Scientist: The starting design is a nanobody against an L,D-TPase catalytic domain-containing protein from Enterobacterales.

Target: MARLTFDGCAHTLSLLDSDGSIVDTWTAYNNVDRRATFKHISNGTYQIQDKSKPHSHPGDSEEGSYGTYGIIRFSYPGHPGVGVHSGQTHSRYKPGPEHPTMGCIRTTDEAMKKIKEHMAKSSLSTITVSNNSACSAMSATQKFENIYIPPGMNLI

Starting design: QVQLQESGGGLVQAGGSLRLSCAASGTTFKKDLFGWYRQAPGKERELVASINPLGVASYADSVKGRFTISRDNAKNTVYLQMNSLKPEDTAVYYCAVLVYSEDGTSVTAKYWGQGTQVTVSS

Numbering runs sequentially along each chain. How does the binder sit?

Colleague: Every structure and outcome here is computed rather than measured. In CDR2, P53 rests against target I22 and T25, L54 against target T12, T25 and W26, and V56 against target A10.

In CDR3, V99 meets target G20 and S21. Binder Y100 covers target T5, L16 and I22, and its backbone hydrogen-bonds to that of target G20. Backbone hydrogen bonds also link binder S101 to target R3, and binder D103 to target T45 and T128. Binder K110 forms a salt bridge with target D19 and a hydrogen bond with target S21.

Scientist: What happens to binding with L33N in CDR1?

Colleague: Predicted binding deteriorates sharply. Leucine grazes target I22, while the candidate has no reliable pose. A polar amide may suit that nonpolar neighbour poorly.

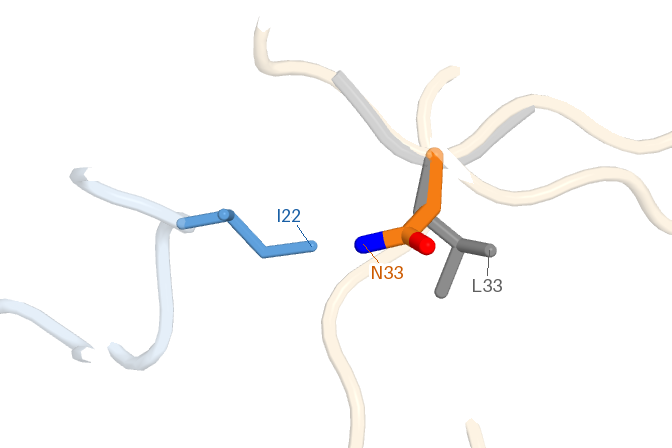
L33N overlaid on the parent's pose near target I22, with the old side chain gray, the new orange and target residues blue. Dashes in these pictures mark polar contacts in a single prediction; only those that persist from model to model count as bonds in the text.

Scientist: Does V99Q improve, impair or maintain binding?

Colleague: It is predicted to impair it. Valine sits against target G20 and S21; with glutamine, the binder's placement becomes uncertain. This loop may prefer something compact and nonpolar.

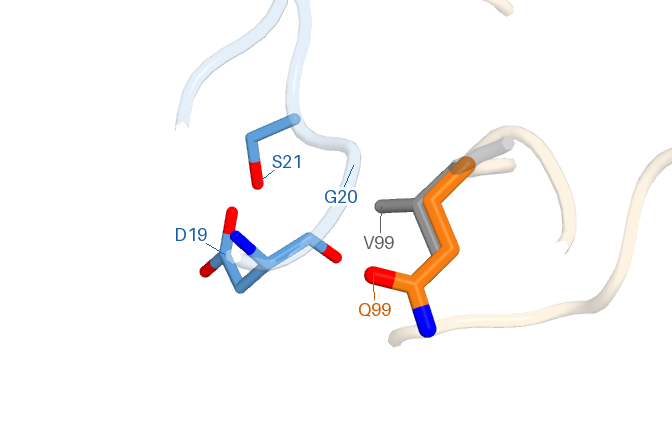
V99Q overlaid on the parent's pose, with target D19, G20 and S21.

Scientist: How would you sort Y59W in CDR2: stronger binder, weaker binder or no change?

Colleague: Essentially no predicted change, so the parent stays. Tyrosine has no lasting target contact, and the larger tryptophan only brushes target F144 in a shifted pose.

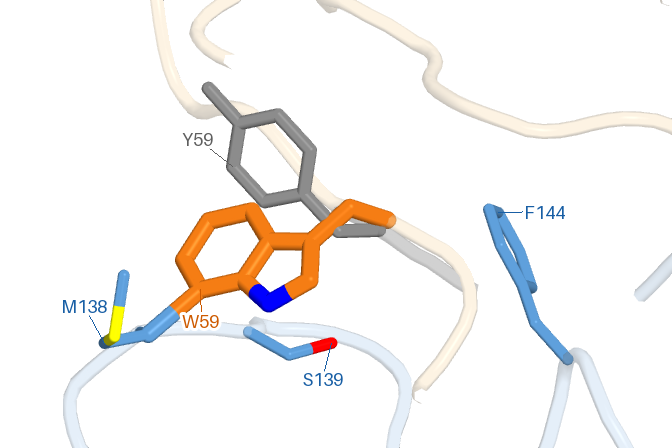
Y59W with the parent overlaid on the new pose, near target M138, S139 and F144.

Scientist: What happens when the binder carries K31I and Y59K?

Colleague: Modelled binding deteriorates greatly, with no dependable pose. In CDR1, K31 lightly touches target I22, V23 and D24, so isoleucine may forfeit an attraction to that aspartate. Y59K adds a charge at a noncontacting position, and their effects cannot be separated.

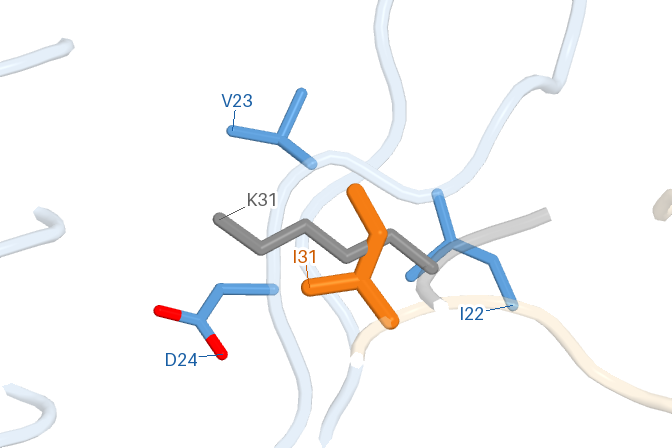
K31I beside target I22, V23 and D24.

Scientist: What is your estimate for L54Y with A57Y?

Colleague: They likely impair binding severely, and the model cannot place the candidate reliably. Tyrosine may be too bulky for leucine's place against target T12, T25 and W26. Binder A57 has no regular contact, but enlarging it could also disturb CDR2.

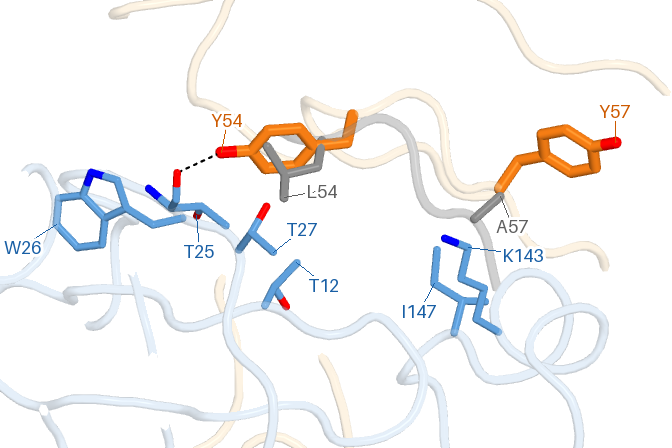
L54Y and A57Y with target T12, T25, W26, T27, K143 and I147.

Scientist: Stronger, weaker or unchanged with L54G and Y100V?

Colleague: A much weaker predicted binder, without a convincing pose. Glycine removes the side chain lying on target T12, T25 and W26, while valine replaces the ring covering target T5, L16 and I22. Either loss of hydrophobic surface could be responsible.

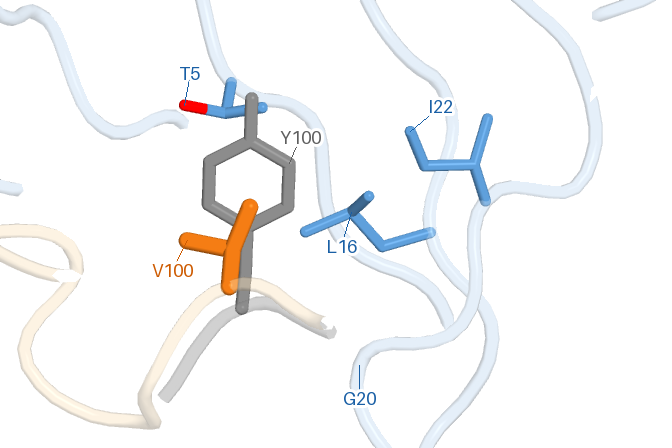
Y100V overlaid on the parent's pose, with target T5, L16, G20 and I22.

Scientist: What happens with L33A?

Colleague: Predicted binding improves, and this candidate becomes the parent. Alanine grazes target I22 just as leucine does, but the pose shifts. Perhaps a smaller side chain lets the binder settle without the polarity of asparagine.

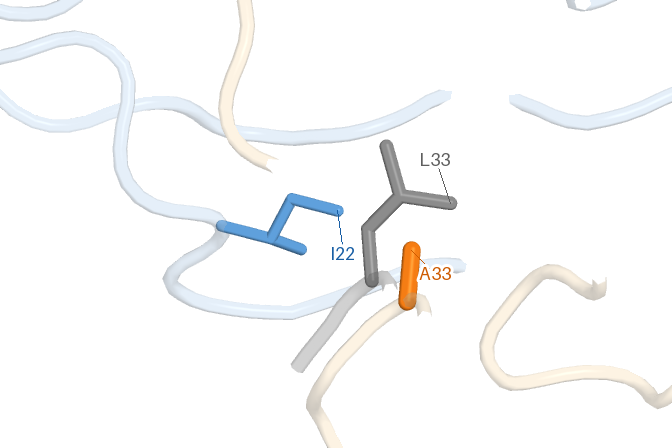
L33A beside target I22.

Scientist: Would D103W in CDR3 improve, impair or maintain binding?

Colleague: It is expected to impair it. In this parent, aspartate only skims target R3, T45 and T128. Tryptophan presses against target T45 and makes a backbone hydrogen bond to target T128 as the pose moves. These closer contacts do not explain the decline.

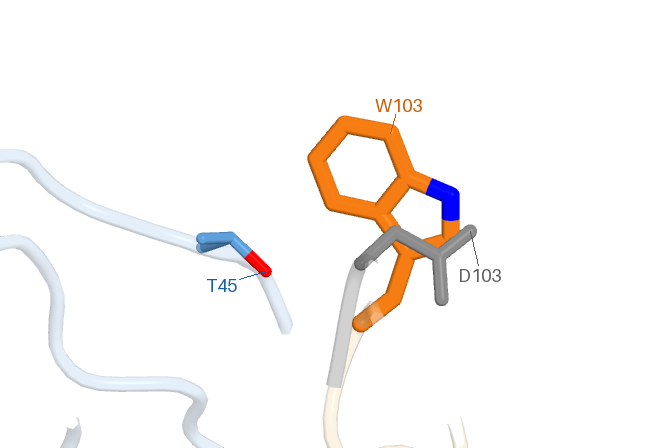
D103W beside target T45.

Scientist: Which bin does V107L in CDR3 fall into?

Colleague: Stronger binder, by prediction, and it is carried forward. Valine's light touch on target G152 gives way to leucine's on target I22. The pose shifts, and binder G104 gains a backbone hydrogen bond to target T5. Meanwhile, binder V99 loses its packing with target G20, and binder S101 and K110 lose their hydrogen bonds to target R3 and S21, respectively. The benefit may come from reseating the loop.

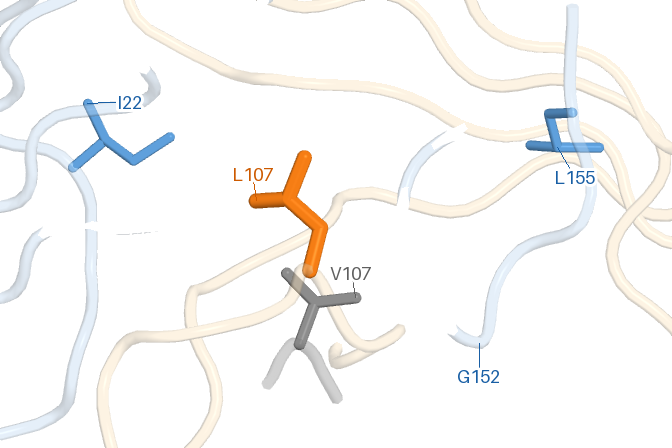
V107L with target I22, G152 and L155.

Scientist: What does V99L do to binding?

Colleague: It deteriorates in the model. Valine fits against target S21, whereas leucine only brushes target D19, G20 and S21 in an altered pose. Taken with glutamine, this suggests longer side chains fit poorly whatever their polarity.

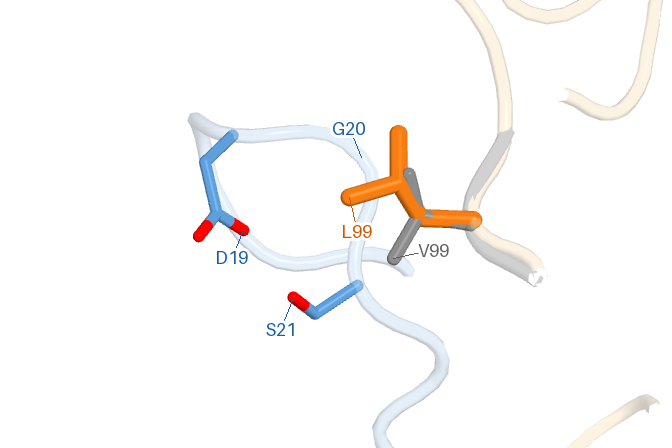
V99L beside target D19, G20 and S21.

Scientist: What is your estimate for Y100I?

Colleague: It greatly impairs predicted binding. Isoleucine keeps the backbone bond to target G20 and the contact with target L16, but trades target T5 and I22 for I156. As the binder moves, its G104 loses the bond to target T5. Binder V99 and K110 regain target G20 and S21, respectively, which apparently cannot make up for the broad aromatic ring.

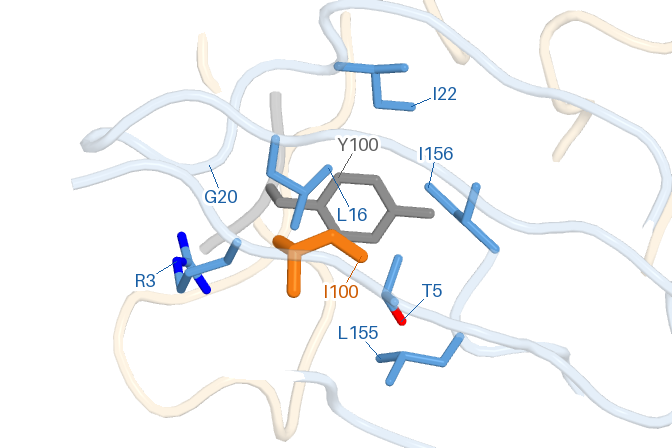
Y100I with target residues including T5, L16, G20, I22 and I156.

Scientist: How would you sort P53Y with V99G?

Colleague: A far weaker predicted binder, with no trustworthy pose. Tyrosine replaces a rigid proline lying against target I22 and T25, and glycine removes the side chain meeting target S21. Crowding or looser loops could contribute, but neither mutation is tested alone.

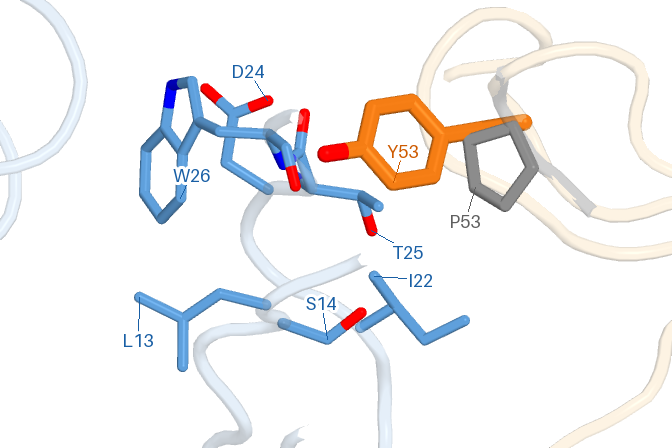
P53Y overlaid on the parent's pose, with target residues including I22, T25 and W26.

Scientist: What happens when CDR2 carries N52G?

Colleague: Computed binding deteriorates steeply. Asparagine has only glancing contact with target A10 and T12. Glycine has no steady contact, and binder L54 also loses its hold on target T12. The asparagine may support a loop shape that flexible glycine cannot maintain.

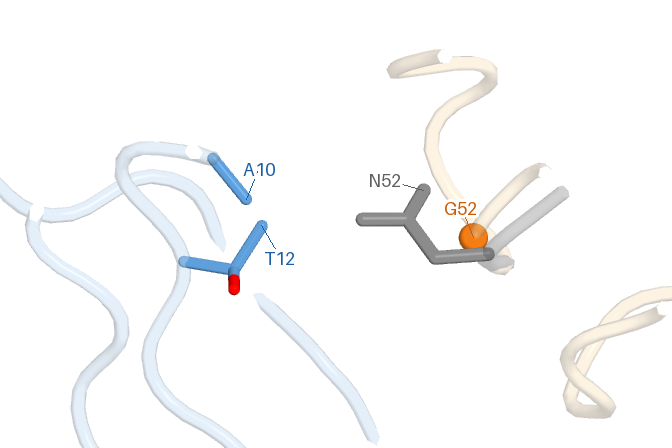
N52G near target A10 and T12.

Scientist: Does L107R improve, impair or maintain binding?

Colleague: It is predicted to impair it. Arginine loses leucine's light contact with target I22. The pose changes, costing binder P53 its packing on that residue and binder G104 its bond to target T5. A long, charged side chain seems ill suited beside isoleucine.

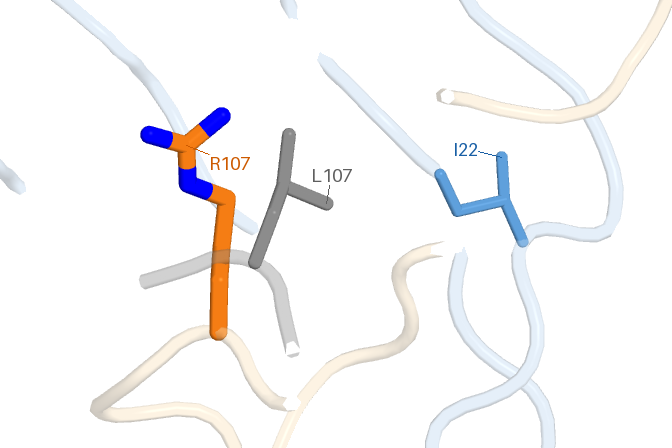
L107R near target I22.

Scientist: Stronger, weaker or unchanged with D32S in CDR1 and S106T in CDR3?

Colleague: Stronger in the prediction, and both are kept. Neither position contacts the target steadily, before or after, so the contacts offer no explanation. Removing a negative charge or adding a branched side chain might affect the loops, but neither mutation can take sole credit.

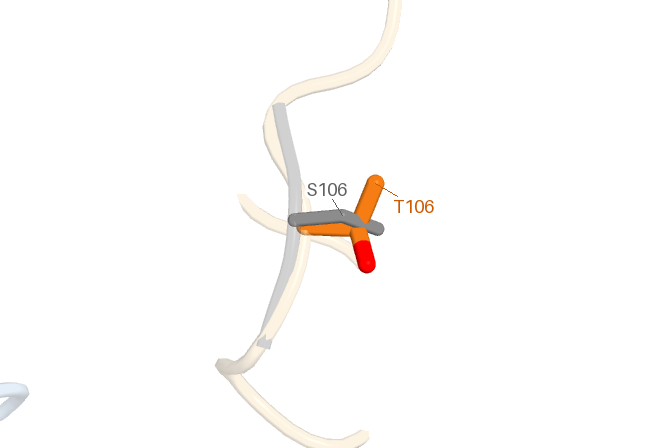
S106T, with no target residue close enough to be drawn.

Scientist: What happens with A33Y and G104Q together?

Colleague: Predicted binding deteriorates badly. Tyrosine turns alanine's light touch on target I22 into close packing, and glutamine lies against target R3, L16 and T128 in place of glycine's backbone bond to target T5. But the pose shifts: binder P53 loses target I22, binder V99 loses target S21, and binder Y100 loses its backbone bond to target G20. Bulk at either position may displace these established contacts.

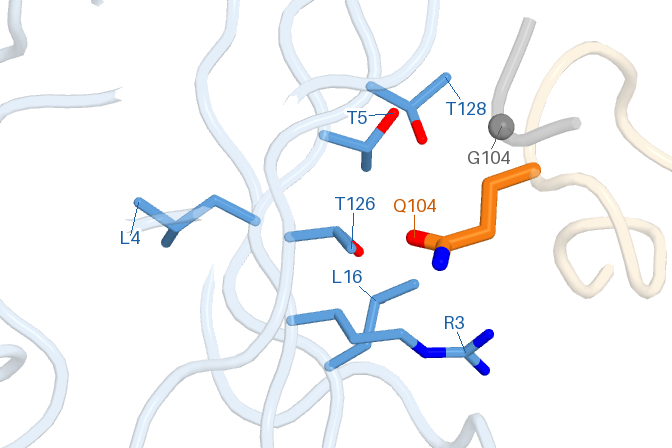
G104Q with the parent overlaid on the new pose, near target residues including R3, T5, L16 and T128.

Scientist: Which design comes out best overall?

Colleague: The one carrying D32S, L33A, S106T and V107L. It is predicted to bind far better than the start, with a confidently modelled interface.

Final design: QVQLQESGGGLVQAGGSLRLSCAASGTTFKKSAFGWYRQAPGKERELVASINPLGVASYADSVKGRFTISRDNAKNTVYLQMNSLKPEDTAVYYCAVLVYSEDGTTLTAKYWGQGTQVTVSS

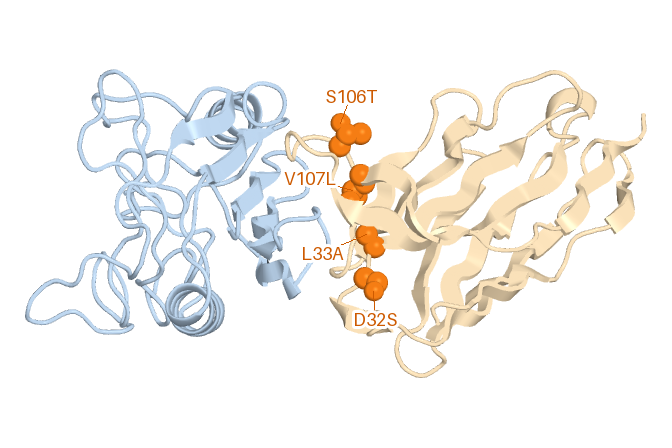
The final complex, with the target pale blue, the binder pale orange and side chains that differ from the start as orange spheres.

Scientist: So what does this target want from a binder?

Colleague: The predictions favor hydrophobic packing across its strands and adjoining loops. Binder P53, L54 and V56 cover target A10, T12, I22, T25 and W26, apparently supported by binder N52. The binder does best with compact valine at 99 against target S21, and aromatic tyrosine at 100 over target T5, L16 and I22.

Around that core, binder K31 and K110 form salt bridges with target D24 and D19, respectively. Backbone hydrogen bonds join binder Y100, E102, D103 and G104 to target G20, R3, T128 and T5, in that order.

Elsewhere on the binder, the predictions favor small, nonpolar alanine at 33, leucine at 107, and S32 together with T106. They disfavor asparagine at 33, glycine at 52, longer side chains at 99, isoleucine at 100 and arginine at 107. They also argue against adding bulk merely to gain contact, since candidates with closer local packing can still fare worse.